User: The target is an SCP2 domain-containing protein from Gammaproteobacteria.

Target sequence: MDITLLLNTWQEALKDRFRSGFLPIEDTIFQFQFEAQAEAPLFLTANQQAFALFPGTHQVPTLTLFVSDHATALRLLTGEEDGMTAFMAGSYRADGNIILSQLLLYVFQQPALLQTQEVID

Starting binder: MKKINRLLYEYYNSDDDEERLEILYEIIQELEKEIDYYAEKDKGIYIILKRMLNVVKRFYKALKRKLSQ

This is the structural model for those sequences.
Amino acid sequence: MDITLLLNTWQEALKDRFRSGFLPIEDTIFQFQFEAQAEAPLFLTANQQAFALFPGTHQVPTLTLFVSDHATALRLLTGEEDGMTAFMAGSYRADGNIILSQLLLYVFQQPALLQTQEVID
Amino acid sequence: MKKINRLLYEYYNSDDDEERLEILYEIIQELEKEIDYYAEKDKGIYIILKRMLNVVKRFYKALKRKLSQ
């Protein structure tokens, strides 16, 4: 897998979903580690202005998400897979603030999707 | 919010279903308190907490049913 092509794929999927209003002014660093053997790590930085994607492992991430593979992580970010259900089922793990992990996933969901999903009960 | 995060890790690290059920009950109680607090203070946080509560309640009910068999 070409990591540059992967990061470009993620950038295109996420660029129109980013909602920065509840993030801190300082960068928040979201590290992704993967269980699948060939899935290279990557990290996402985000603040109130922008997000950016980088290959590899940051030395001091704010939190780390351990997910099965790249495709699953992207589904969680776009809301195609429910993050809290995945956490409770053991499909991904976090090291650090678990509530912050849910906020990270929420950052990239569109407001219309959030409003629709809010009324399930 | 610190208490909910701690309880989630306790749930995650527990291997005992009866212990897990007790932890899930505590998580539900804490989530309900925080939801009440944020209902008129922060729509984003309120929505996140409501989504978390729905999922935790489903897991609680399923586990309670399992342990009753």

Model: All structures and binding effects here are model predictions, so experiments might show something different.

User: The first round makes two binder replacements, N13D in helix 1 and I23L in helix 2. Neither original residue has a steady target contact. Does the pair reduce predicted affinity?

Model: No, it is predicted to raise it, and this design becomes the incumbent. D13 forms a salt bridge with target R93, and binder Y12 gains contacts with target G90 and Y92. L23 stays off the interface. The charge pairing is the likelier cause, though neither replacement is tested alone.

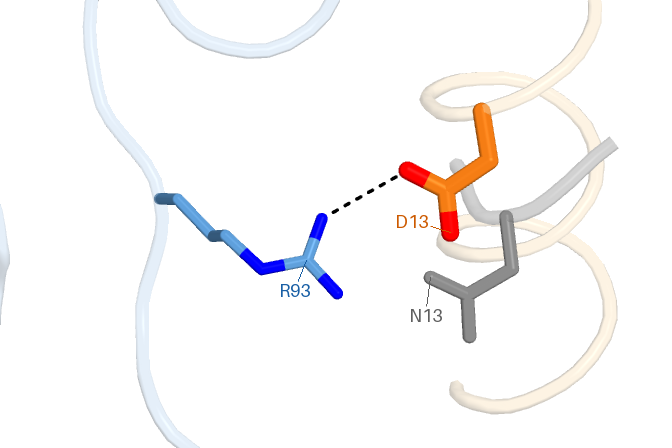
N13D beside target R93, with the old side chain gray, the new one orange and target residues blue. In every panel, a dashed line is a polar contact in that particular model; the discussion ignores those that don't recur across predictions.

User: Binder I48, in helix 3, packs against target Q102, L103 and Y106. Would I48M be expected to raise or lower binding relative to the incumbent?

Model: It is expected to lower it sharply. M48 keeps Q102 and L103 but loses Y106. Binder Y12 and V56 also shed contacts, although binder R51 gains a salt bridge with target D82. Flexible methionine may fit this helical surface less snugly than branched isoleucine.

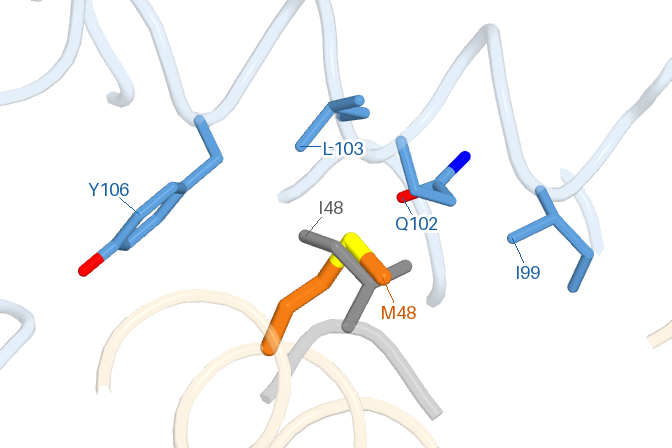
I48M with target I99, Q102, L103 and Y106.

User: Next door, binder L49 only grazes target I99. Quick check on L49F: gain, loss or wash?

Model: A predicted loss. F49 does pack against I99, but binder Y12 loses its hydrogen bond to target Y92, and binder R51 leaves target Y106. The ring may unsettle the surrounding fit.

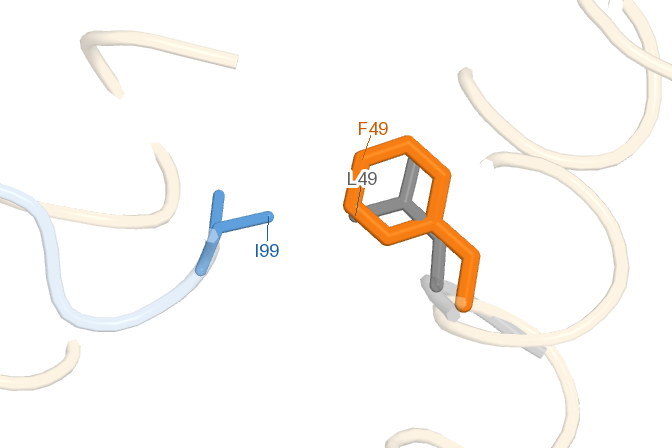
L49F with target I99.

User: Binder D13 pairs with target R93, and binder F59, in helix 3, rests on target T85 and M88. Is D13S with F59Y an upgrade?

Model: No, it is a large predicted downgrade. S13 loses the salt bridge, and Y59 keeps only M88. Binder Y12 also parts from target Y92, and binder R51 loses a hydrogen bond to target Q109. Either the missing charge or the added hydroxyl could be responsible.

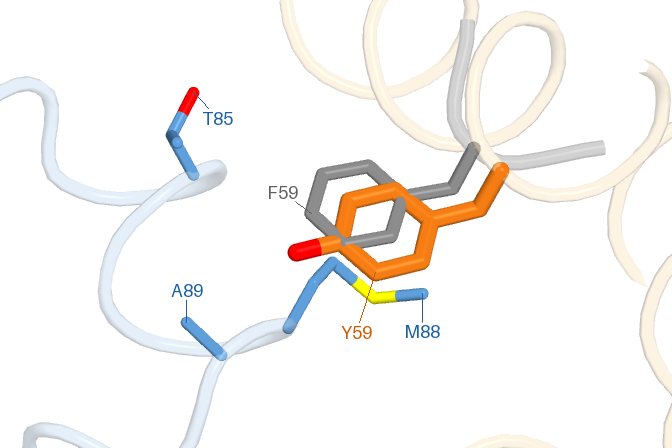
F59Y with target T85, M88 and A89.

User: Do D13N and L49V, at the binder's bridge to R93 and its light touch on I99, reduce predicted affinity?

Model: Yes, greatly. Neither new residue holds a steady contact, and binder Y12 lets go of target G90 and Y92, though binder N5 gains contacts with target G96 and I98. Removing the charge again accompanies a loss, but the smaller valine may share the blame.

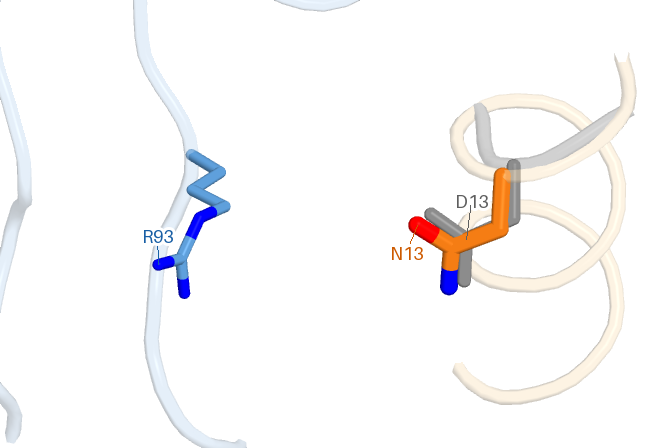
D13N with target R93.

User: Binder E22, in helix 2, has no lasting target contact. Is E22S predicted to raise or lower binding?

Model: Neither; it is expected to leave binding about the same, so the incumbent stays. S22 is also off the interface. Binder R58 loses its hydrogen bond to target T85, at no evident cost.

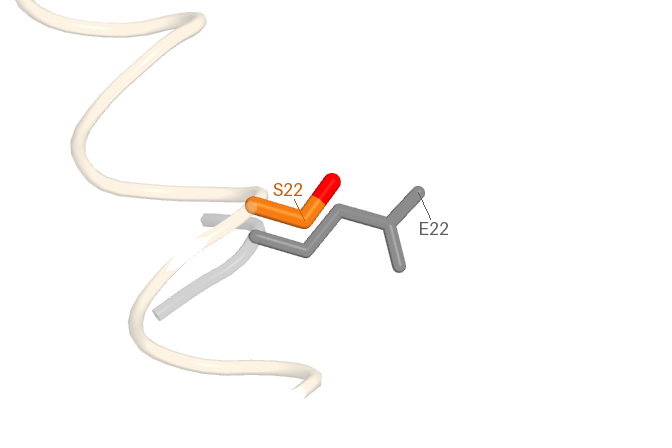
E22S, with no target residue near enough to draw.

User: Binder Y9, in helix 1, packs against target R93, G96 and I98 and hydrogen-bonds to the backbone of A94 and G96. Y9H: gain, loss or wash?

Model: A predicted gain, and H9 joins the incumbent. It retains just the G96 bond and the I98 packing. Binder Y11 gains a hydrogen bond to the backbone of target M88, while binder Y12 loses its bond to Y92. A smaller polar ring may let helix 1 settle more comfortably.

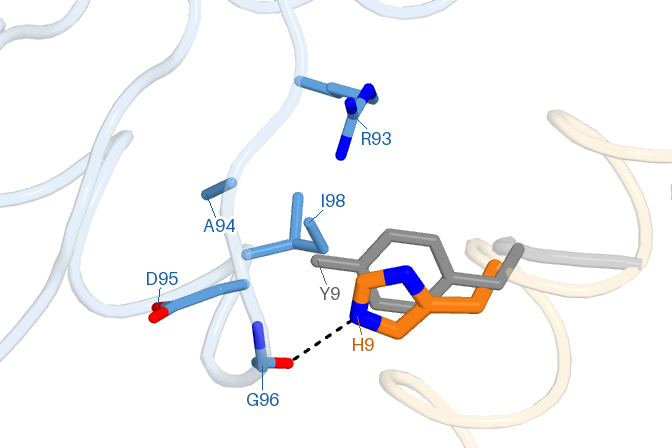
Y9H with target R93, A94, D95, G96 and I98.

User: With H9 in place, binder I48 still meets target Q102, L103 and Y106. Is I48M an upgrade here?

Model: No, the prediction is a steep downgrade. M48 again misses Y106, and binder Y12 stops packing against target Y92. The preference for isoleucine's shape seems to persist.

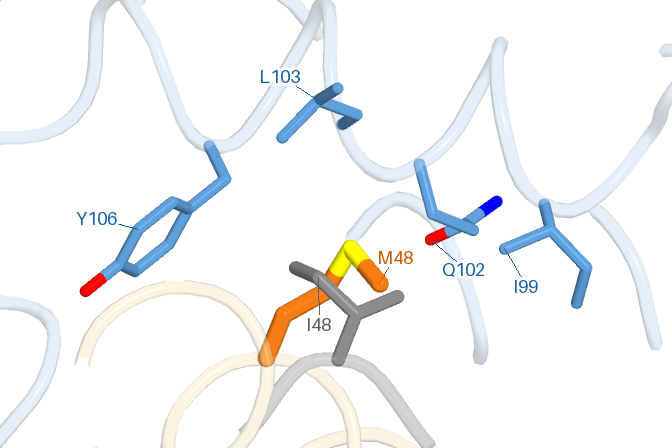
I48M with target I99, Q102, L103 and Y106.

User: Binder L49 now has no steady target contact. Does L49I reduce predicted affinity?

Model: Yes, it does. I49 has none either, so contacts don't explain the drop. Leucine may better support the binder's own helix packing, which would also fit the phenylalanine and valine results.

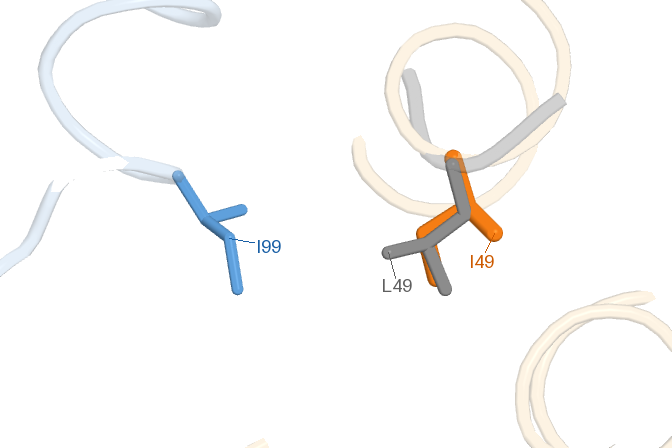
L49I with target I99.

User: Binder E30, in helix 2, sits off the interface. Which way would E30N be expected to move binding?

Model: Neither way, most likely, so it isn't kept. N30 also makes no steady contact, and the charge here appears dispensable.

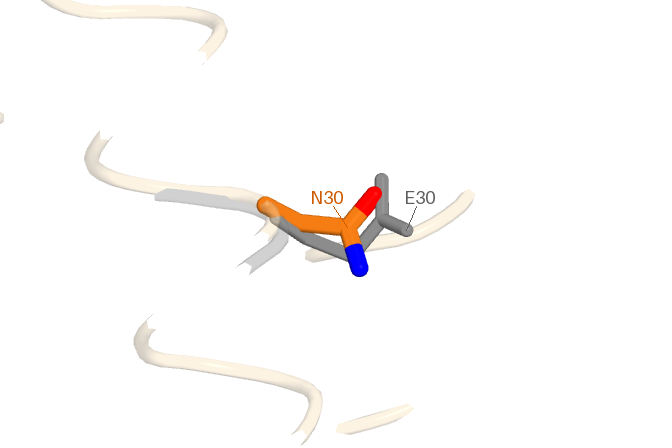
E30N, with no target residue within drawing range.

User: Binder G44, in helix 3, just brushes target F22. Is G44A a gain, a loss or a wash?

Model: A predicted wash, so G44 stays. The added methyl packs against target F22 and Y106, but binder Y11 loses its bond to M88 and binder F59 slips off T85. These changes may cancel.

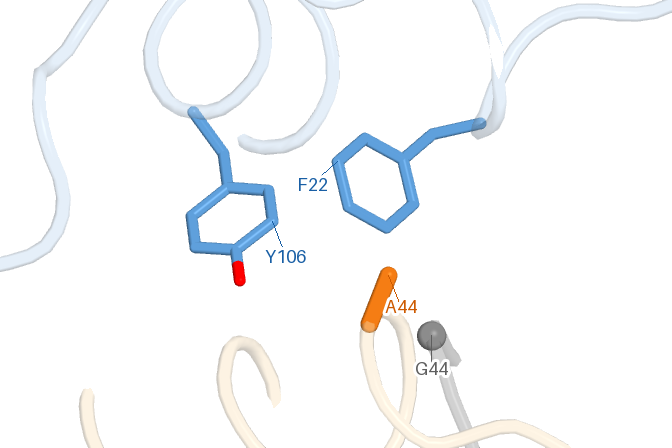
G44A with target F22 and Y106.

User: Binder Y12, in helix 1, lies against target F87, G90, Y92 and R93 and hydrogen-bonds to the G90 backbone. Is Y12A an upgrade?

Model: Yes, a predicted upgrade, and A12 enters the incumbent. It touches only F87, so the contacts alone don't account for the gain. Tyrosine's contacts come and go between rounds, hinting that the ring fits awkwardly, and alanine also favors helix formation.

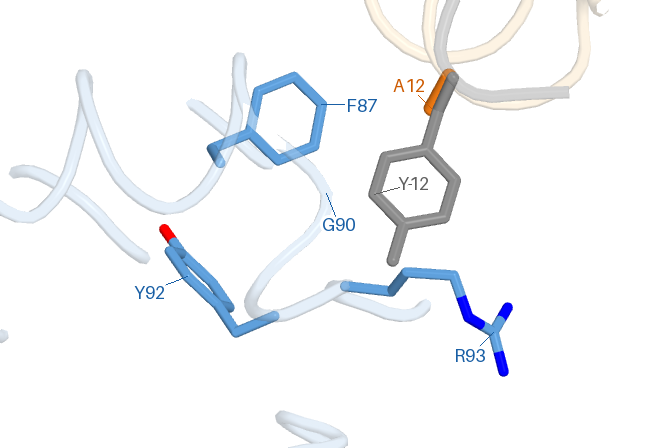
Y12A with target F87, G90, Y92 and R93.

User: On this incumbent, binder G44 still only skims target F22. Does G44A reduce predicted affinity?

Model: No, it leaves it about the same and isn't adopted. A44 packs against F22 alone. There seems to be room for a methyl but little reward.

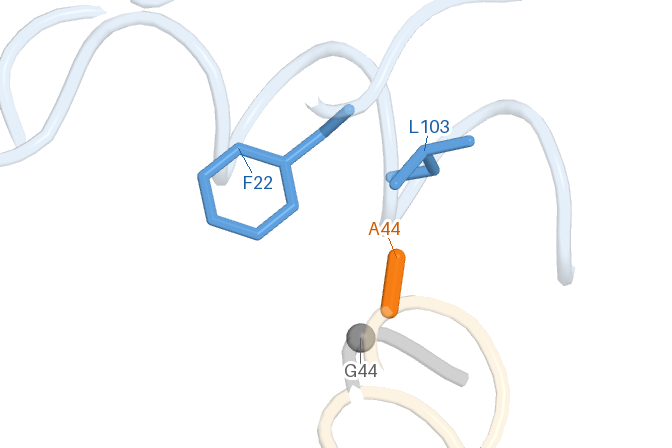
G44A with target F22 and L103.

User: Binder E34, in helix 2, has no steady contact, while I48 sits on target Q102, L103 and Y106. Would E34D with I48M be expected to raise or lower binding?

Model: The pair is predicted to lower it. D34 stays clear of the target, and M48 loses Y106. Methionine is the stronger suspect given its earlier results, though aspartate could also weaken the helix.

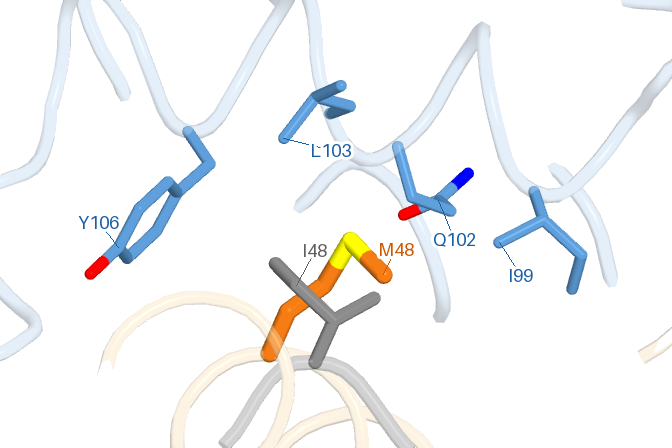
I48M with target I99, Q102, L103 and Y106.

User: Binder E19 and Q29, both in helix 2, lack steady target contacts. E19R with Q29V: gain, loss or wash?

Model: A wash in the predictions, and neither is kept. Neither new side chain engages the target, which probably explains why even a charge reversal is tolerated.

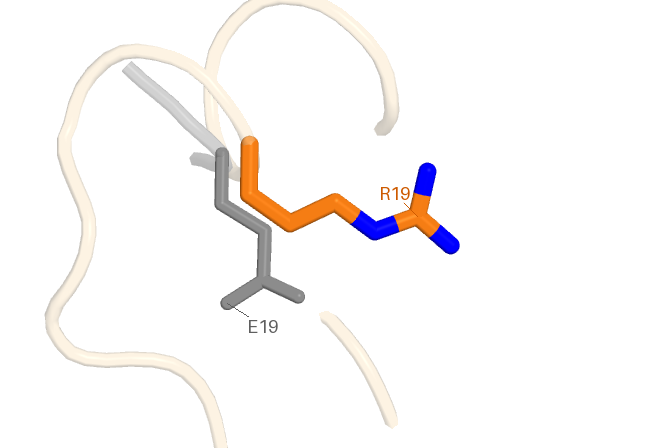
E19R, with no target residue close enough to show.

User: Binder L8, in helix 1, packs against target F87 and I98. Is L8I an upgrade?

Model: No, more of a predicted sidegrade, so L8 remains. I8 meets the same residues, suggesting that this hydrophobic patch accepts either shape.

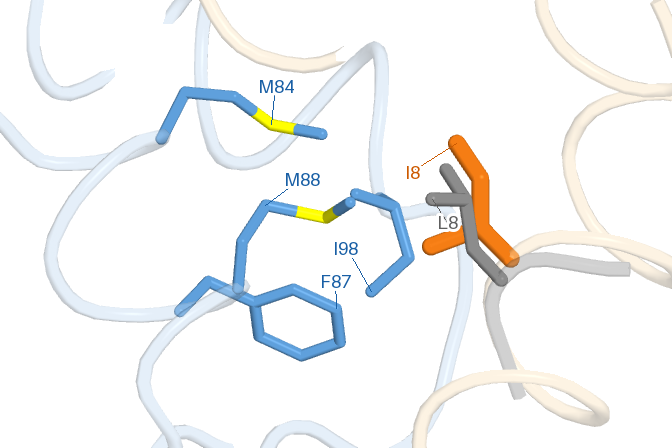
L8I with target M84, F87, M88 and I98.

User: Do E30N, off the interface, and I48M, at the binder's contact with target Q102, L103 and Y106, together reduce predicted affinity?

Model: Yes, they do. N30 makes no steady contact, and M48 keeps Y106 along with its other partners this time, but binder M52 loses target I99. Since E30N alone is neutral on an earlier incumbent, methionine is the likely cause. Its drawback seems to be overall fit, beyond simply reaching Y106.

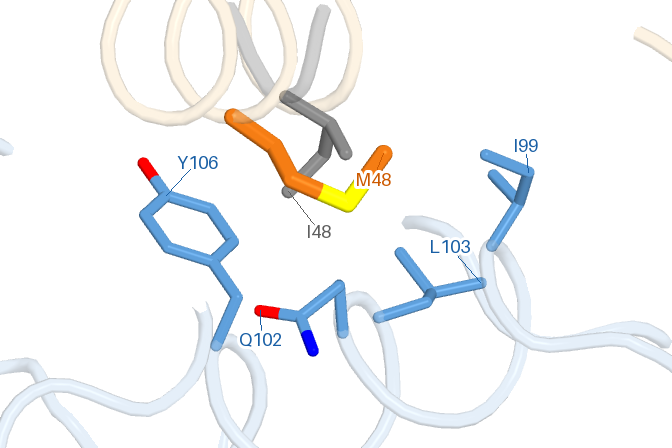
I48M with target I99, Q102, L103 and Y106.

User: Which design is best overall, and what does this target want?

Model: The best carries Y9H, Y12A, N13D and I23L. It is predicted to bind far better than the start, with a confidently modelled interface.

Final binder: MKKINRLLHEYADSDDDEERLELLYEIIQELEKEIDYYAEKDKGIYIILKRMLNVVKRFYKALKRKLSQ

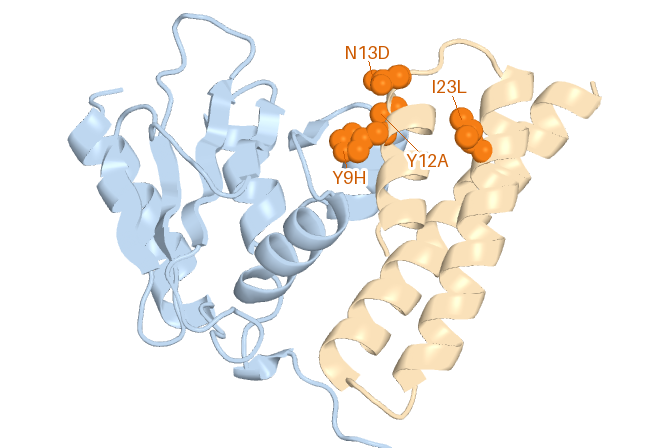
The final complex, with the target pale blue, the binder pale orange and side chains changed from the start as orange spheres.

The predictions favor two helices presenting mostly hydrophobic side chains. In binder helix 1, I4 covers target I99, leucine or isoleucine at 8 covers F87 and I98, and Y11 meets M88. N5 and H9 supply hydrogen bonds to the target backbone around G96. Histidine at 9 and alanine at 12 both outperform tyrosine. Aspartate at 13 looks useful near target R93, although it is never changed alone and their salt bridge isn't a steady feature of the final model.

In binder helix 3, I47 and I48 pack against target Y106, with I48 also reaching Q102 and L103. M52, V55, V56 and F59 cover the patch formed by target M84, T85, M88, A89 and I99, while binder R51 and R58 hydrogen-bond to Q109 and T85.

The predictions argue against methionine at 48, against replacing L49 and, less certainly, against tyrosine at 59 or a neutral residue at 13. They offer little reward for alanine at 44 or for the helix 2 surface replacements tried, and extra contacts alone don't reliably improve predicted binding.